A surface crowded with lysines poses a chemical problem: a binder has to accommodate flexible positive charges while covering the hydrophobic side chains between them. Here that surface belonged to the protein component of ribonuclease P from Candidatus Hepatoplasma crinochetorum, and the partner was a 74-residue minibinder. Every structure and binding outcome below came from computation, with nothing measured.

Target sequence: MKKIYSLKNKQLFQKVLSEGKKWYSEYFSIFYLPNDETKIGISIPKKHGDAVFRNKQKRQIKNIIGNFQNLNLIKKNFIIIVKKPFYDLSFEKKEQIIINLLNKFI

Starting binder: DDDDDDISKEELVEIVRSQLKRRLKGPNAEEQIEAVLAAMEEEDDIDDAIEVFAFVLEKGVGAWLERFLRRARQ

Structure prediction before any mutation:
Amino acid sequence: MKKIYSLKNKQLFQKVLSEGKKWYSEYFSIFYLPNDETKIGISIPKKHGDAVFRNKQKRQIKNIIGNFQNLNLIKKNFIIIVKKPFYDLSFEKKEQIIINLLNKFI
Amino acid sequence: DDDDDDISKEELVEIVRSQLKRRLKGPNAEEQIEAVLAAMEEEDDIDDAIEVFAFVLEKGVGAWLERFLRRARQ
């Protein structure tokens, strides 16, 4: 699955934020809730950088998620809010962190 | 690709109000809740407002207030 929910989707936001579980790390704040499919919304605060910067970061994350082969096994809706320390990582480290994250929720 | 079903900031604020009322207790809770919601309302973008909420849930209102005041001094 390559489609990642827009964070703007009202039904996803409302249910996940109201009823979801929370998981925190140095790099992310995550709200999540079980679902029949896996859907992932990525939130990058505007205060973290300009649009070019934020779109680059989103594109990197989407690429890593899109290459994850067991995505369909997770079966959760996620809202992932990115923290500033994530941006300083190399792409290889970002990849490892996100792969470890996704495997954690299988 | 970003239209009809998108959550508004107003809708987000109401979800957060409900969540904060469940979590914040004590004599200052109402004031703390309104301060957090006011800060979310002041954000131009919904992603920034969501970050405020996420920070409060993770670190607490006290830490959020310290961060908020530190940023205002800049």
């Amino acid at each position: 699955m390559k489609k990642i929910y827009s964070l703007k989707n009202k039904q996803l936001f409302q249910k996940v934020l109201s009823e979801g579980k929370k998981w925190y790390s140095e790099y992310f704040s995550i709200f999540y809730l079980p679902n029949d499919e896996t859907k992932i919304g990525i939130s990058i605060p505007k205060k973290h950088g300009d649009a070019v910067f934020r779109n680059k970061q989103k594109r990197q994350i989407k690429n890593i998620i899109g290459n994850f082969q067991n995505l369909n096994l997770i079966k959760k809706n996620f809202i992932i809010i990115v923290k500033k320390p994530f941006y300083d990582l190399s792409f290889e480290k970002k990849e490892q962190i996100i792969i470890n994250l996704l495997n954690k929720f299988i | 690709d970003d239209d009809d079903d998108d959550i508004s900031k107003e809708e987000l604020v109401e979800i957060v109000r409900s969540q904060l009322k469940r979590r914040l207790k004590g004599p200052n809770a109402e004031e703390q809740i309104e301060a957090v919601l006011a800060a979310m309302e002041e954000e131009d973008d919904i992603d920034d407002a969501i970050e405020v909420f996420a920070f409060v849930l993770e670190k607490g209102v006290g830490a959020w207030l310290e961060r908020f005041l530190r940023r205002a001094r800049q």

The binder met the site with its acidic N-terminal loop, its first helix, and its third helix with the preceding loop. Each step edited the template, meaning the best design so far, and was compared with it.

## Step 1: positions 50 and 58

Tyrosine in place of Ile50, with isoleucine in place of Glu58, greatly reduced predicted binding. In the binder's third helix, Ile50 had rested on target Leu7, Phe13 and Ile81, while Glu58 had touched target Tyr24 and formed a salt bridge with Lys83. The variant could not be placed reliably. Crowding by the ring or loss of the charge pair could have been responsible.

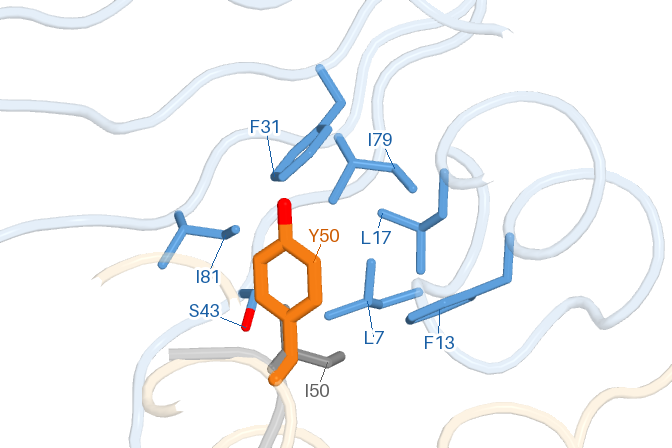
Tyrosine at 50, overlaid on the template's pose near target Leu7, Phe13 and Ile81, with the old side chain gray, the new orange and target residues blue. These views use one predicted model apiece and draw its polar contacts as dashes; the discussion ignores those that don't recur across predictions.

## Step 2: positions 11 and 15

Leucine in place of Glu11 and valine in place of Ile15, both in the first helix, made a poorer predicted binder. Leu11 touched target Gln14 but gave up glutamate's salt bridge to Lys10. Val15 kept target Gln14 and added Leu17 and Ser18. The binder's N-terminal loop lost backbone hydrogen bonds to target Lys8 and Lys10, so the new packing apparently failed to repay the polar losses.

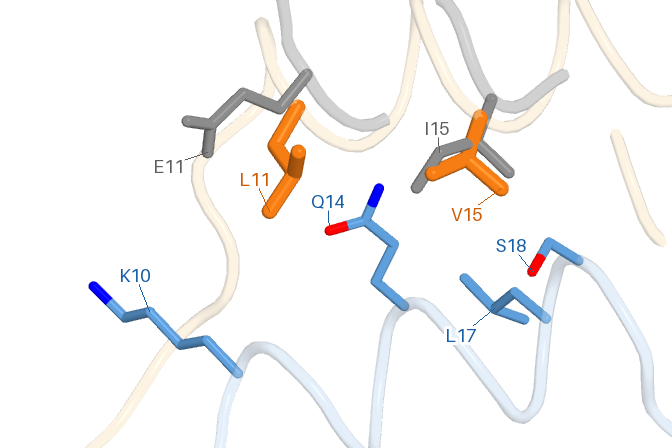
Leucine at 11 and valine at 15 with target Lys10, Gln14, Leu17 and Ser18.

## Step 3: positions 54 and 57

With histidine in place of Ala54 and isoleucine in place of Leu57, predicted affinity decreased sharply. Both original third-helix residues had lain against target Phe31, and Leu57 also against Lys22. No dependable binding arrangement emerged. A ring replacing a methyl group, or branching nearer the backbone, may have spoiled a close fit.

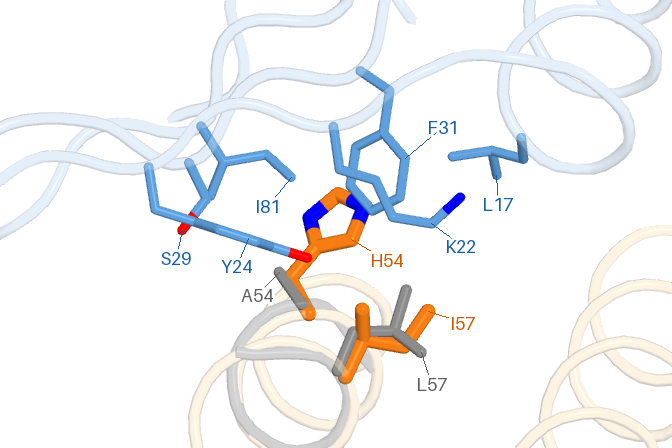
Histidine at 54 and isoleucine at 57, overlaid on the template's pose near target Lys22, Tyr24 and Phe31.

## Step 4: positions 48 and 58

Histidine in place of Asp48 and arginine in place of Glu58 gave a much poorer predicted binder. Asp48, early in the third helix, had nestled against target Pro45 and hydrogen-bonded to the backbone of Lys46 and Lys47, a role well suited to a short carboxylate. Arginine reversed the charge that had faced target Lys83. The modelled placement was uncertain, leaving the blame unassigned.

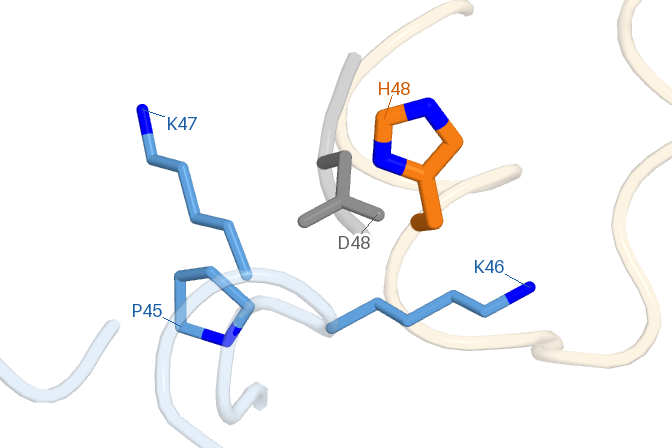
Histidine at 48 beside target Pro45, Lys46 and Lys47.

## Step 5: positions 5 and 50

Glutamine in place of Asp5, together with histidine in place of Ile50, reduced predicted binding severely. Binder Asp5 had bonded to target Lys10 backbone to backbone, which glutamine could also do in principle. Histidine brought a polar ring to the hydrophobic patch around target Phe13, making it the likelier suspect, though no trustworthy complex was obtained.

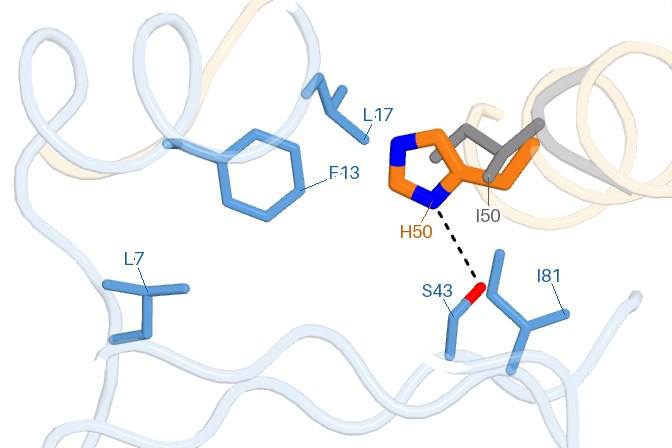
Histidine at 50 near target Leu7, Phe13 and Ile81.

## Step 6: position 19

Predicted affinity decreased with methionine in place of Gln19. This first-helix glutamine had hydrogen-bonded to the backbone of target Ser18, whereas methionine only lay against Leu17 and Ser18. Binder Phe53 also shifted from target Phe31 to Leu17. The position seemed to need a hydrogen-bond donor.

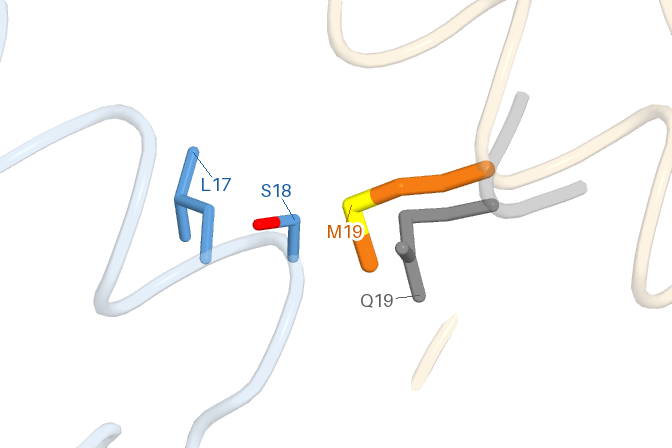
Methionine at 19 beside target Leu17 and Ser18.

## Step 7: positions 50 and 53

Valine in place of Ile50 and tryptophan in place of Phe53 produced a poorer predicted binder. The shorter valine retained target Phe13 and Ile81 but lost Leu7. Tryptophan gave up the contact with target Phe31 and only grazed Leu17, and binder Gln19 lost its hydrogen bond. Both edits appeared to thin the hydrophobic packing.

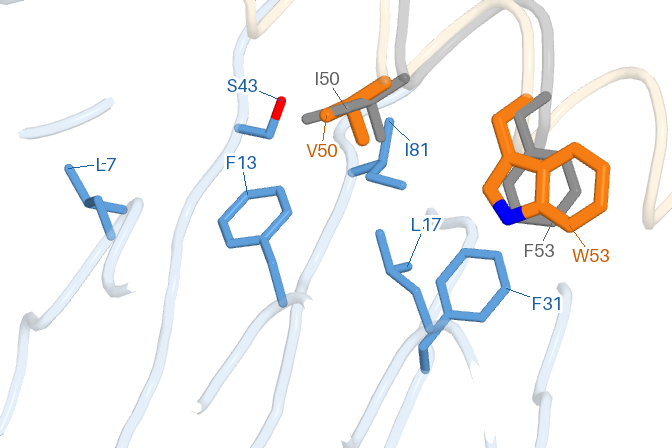
Valine at 50 and tryptophan at 53 among target Leu7, Phe13, Leu17, Phe31 and Ile81.

## Step 8: position 6

Proline in place of Asp6 greatly improved predicted binding. In the N-terminal loop, aspartate had touched target Lys8, while proline settled against Phe13. Binder Ile7 gained target Gln14, and binder Ile15 gained Leu17 and Ser18, although the loop's backbone bonds to target Lys8 and Lys10 disappeared. The rigid, nonpolar ring probably shaped the loop for closer packing. This variant became the template.

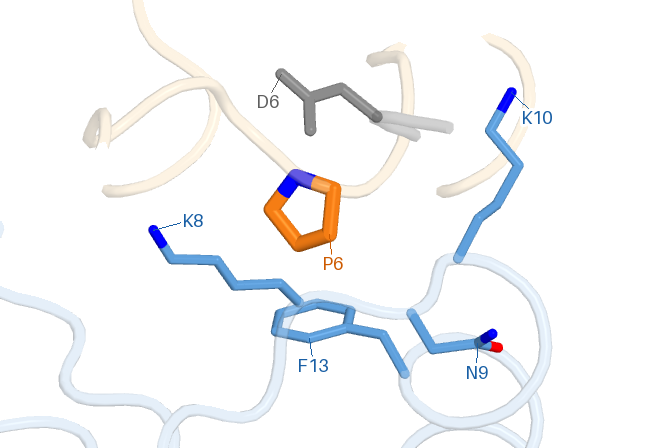
Proline at 6 near target Lys8, Lys10 and Phe13.

## Step 9: positions 5 and 19

Valine in place of Asp5 and arginine in place of Gln19 increased predicted affinity. Asp5 had been left without a lasting contact, and valine now joined the packing on target Phe13. Arg19 exchanged glutamine's bond to the target Ser18 backbone for bonds to the Leu17 and Gly20 backbone, despite the nearby charge of Lys22. Binder Pro6 added target Lys8 and Lys10. Either edit could have helped, and both were carried forward.

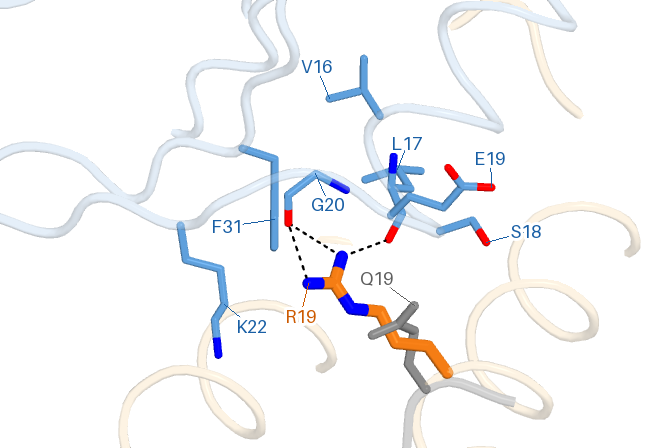
Arginine at 19 near target Leu17, Ser18, Gly20 and Lys22.

## Step 10: position 58

Arginine in place of Glu58, this time alone, reduced predicted binding. It stayed against target Tyr24 and added a hydrogen bond involving backbone, but the salt bridge to Lys83 gave way to neighboring positive charges. That exchange plausibly accounted for the cost.

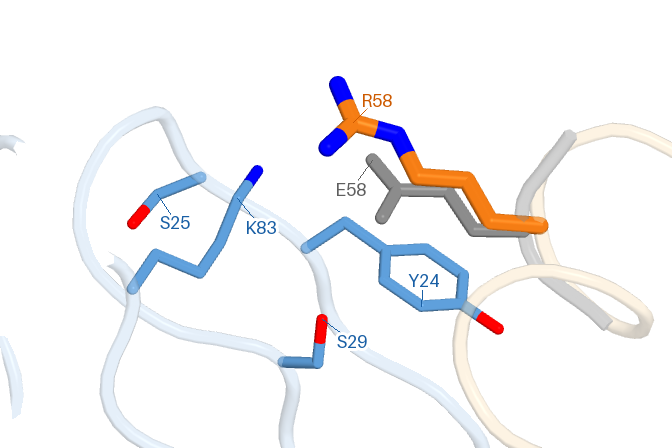
Arginine at 58 beside target Tyr24 and Lys83.

## Step 11: positions 45 and 58

Glutamate in place of Asp45 and lysine in place of Glu58 left predicted binding essentially unchanged. In the loop before the third helix, Glu45 touched target Lys46 without aspartate's salt bridge. Lys58 made the same contacts as arginine had, while binder Arg22 and Ala54 gained hydrogen bonds to target Ser18 and Tyr24, respectively. These may have offset the lost charge pairs. Neither edit was kept.

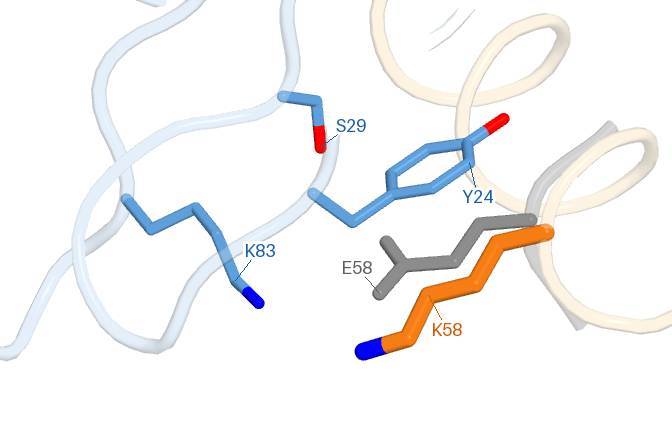
Lysine at 58 beside target Tyr24 and Lys83.

## Step 12: positions 7 and 45

Tyrosine in place of both Ile7 and Asp45 made a far poorer predicted binder. Tyr7 kept target Lys10, Phe13 and Gln14 and added Leu17, while Tyr45 touched target Lys46 with no salt bridge. Binder Glu11 lost its packing on target Lys10, and binder Asp2 and Glu51 lost contacts with target Lys8 and His48. The bulky rings may have unsettled the surrounding fit.

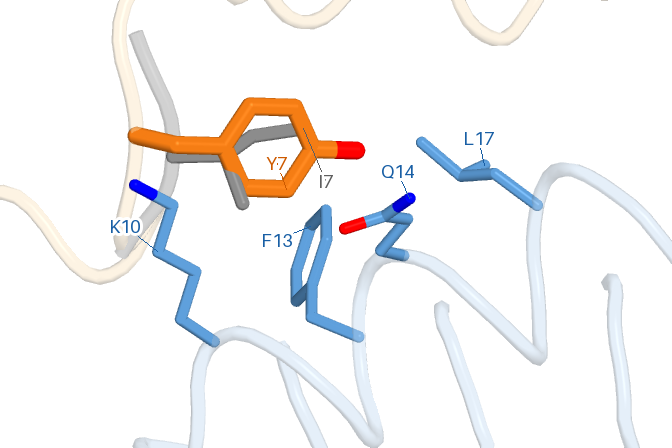
Tyrosine at 7 near target Lys10, Phe13, Gln14 and Leu17.

## Step 13: position 4

With glycine in place of Asp4, predicted binding was about the same. Neither residue made sustained contact from this loop position. The same Asp2 and Glu51 contacts vanished as in step 12, suggesting that they mattered little. The template stayed as it was.

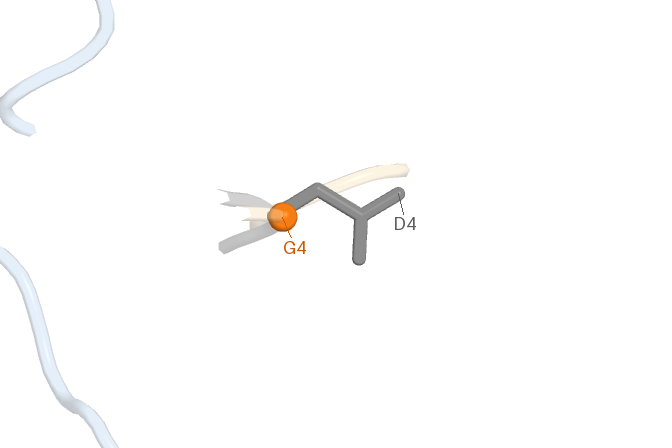
Glycine at 4, with no target residue close enough to draw.

## Step 14: position 47

Alanine in place of Asp47 left predicted affinity roughly level. This third-helix aspartate had hydrogen-bonded to target Ser43 and touched Ile44, whereas alanine merely brushed the stretch from Ser43 to Lys46. Binder Asp45 also lost its salt bridge. Both polar links seemed dispensable, but the edit was not retained.

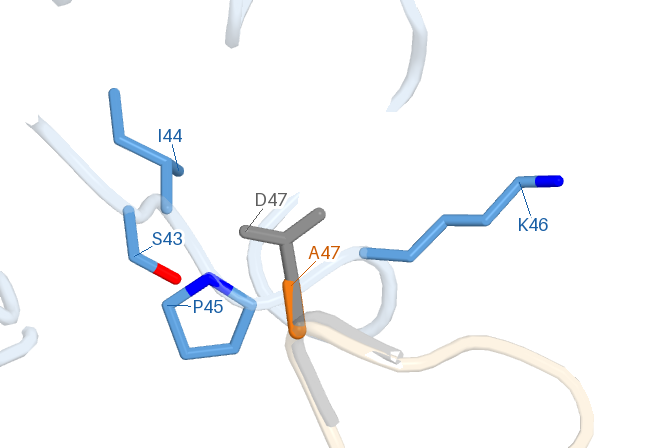
Alanine at 47 beside target Ser43, Ile44, Pro45 and Lys46.

## Step 15: positions 12 and 45

Predicted affinity decreased steeply with tyrosine in place of Leu12 and asparagine in place of Asp45. In the first helix, Tyr12 pressed on target Leu17, which leucine had scarcely reached, while binder Ile15 lost that contact and Glu11 lost its packing on target Lys10. Asn45 touched target Lys46 without a salt bridge. Since that bridge had seemed dispensable, displacement by the tyrosine was the more plausible cause.

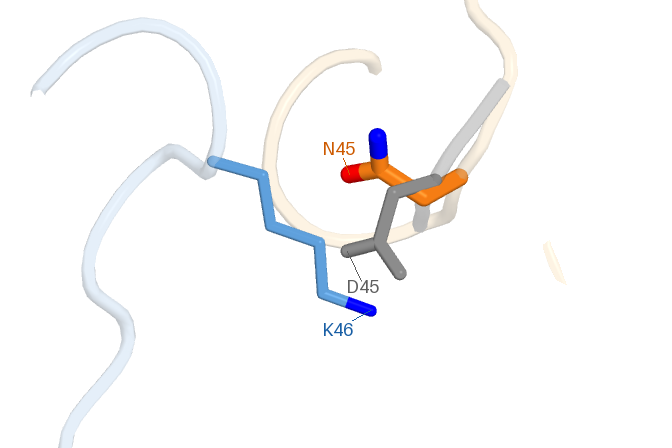
Asparagine at 45 beside target Lys46.

## Step 16: positions 4 and 45

Glycine in place of Asp4 and serine in place of Asp45 yielded a better predicted binder. Gly4 again had no stable contact, and Ser45 touched target Lys46 without the salt bridge. Glycine alone had been neutral, which pointed to serine, at least alongside glycine. The contacts did not explain the gain. Both edits were kept.

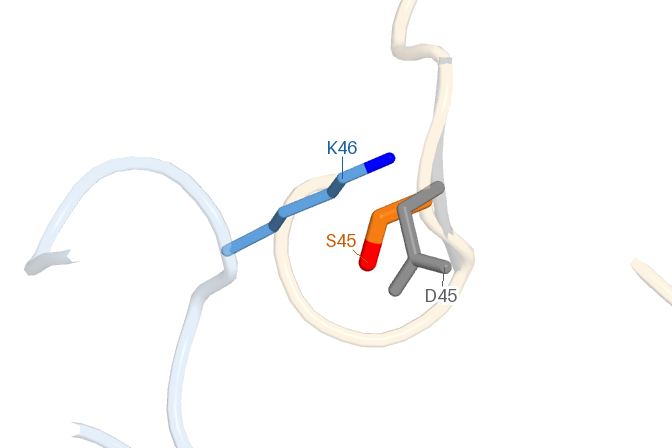
Serine at 45 beside target Lys46.

## The resulting design

The step 16 variant was the best overall, a far better predicted binder than the start, with a confidently modelled interface. It carried Gly4, Val5, Pro6, Arg19 and Ser45.

Final binder: DDDGVPISKEELVEIVRSRLKRRLKGPNAEEQIEAVLAAMEEEDSIDDAIEVFAFVLEKGVGAWLERFLRRARQ

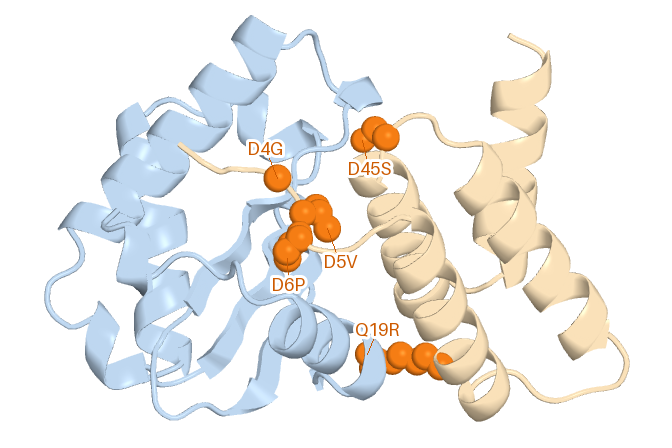
The whole final complex, with the target pale blue, the binder pale orange and side chains differing from the start as orange spheres.

## What the predictions favored

The predictions favored compact nonpolar residues around target Phe13: binder Val5, Ile7, Ile50 and, most clearly, Pro6. Binder Phe53, Ala54 and Leu57 covered target Phe31. At binder position 19, they favored a donor able to reach target backbone, such as arginine, over methionine.

Acidic residues were favored selectively. Binder Glu11 paired with target Lys10, Asp48 held the backbone of target Lys46 and Lys47, and Glu58 met target Lys83, where arginine was costly but lysine was tolerated alongside Glu45. Binder positions 4 and 47 needed no charge, and 45 did best as serine, paired with Gly4.

The main thing to avoid appeared to be new aromatic bulk. Every variant adding tyrosine, histidine or tryptophan was a poorer predicted binder, although each carried a second edit, so no single ring was shown to be the cause.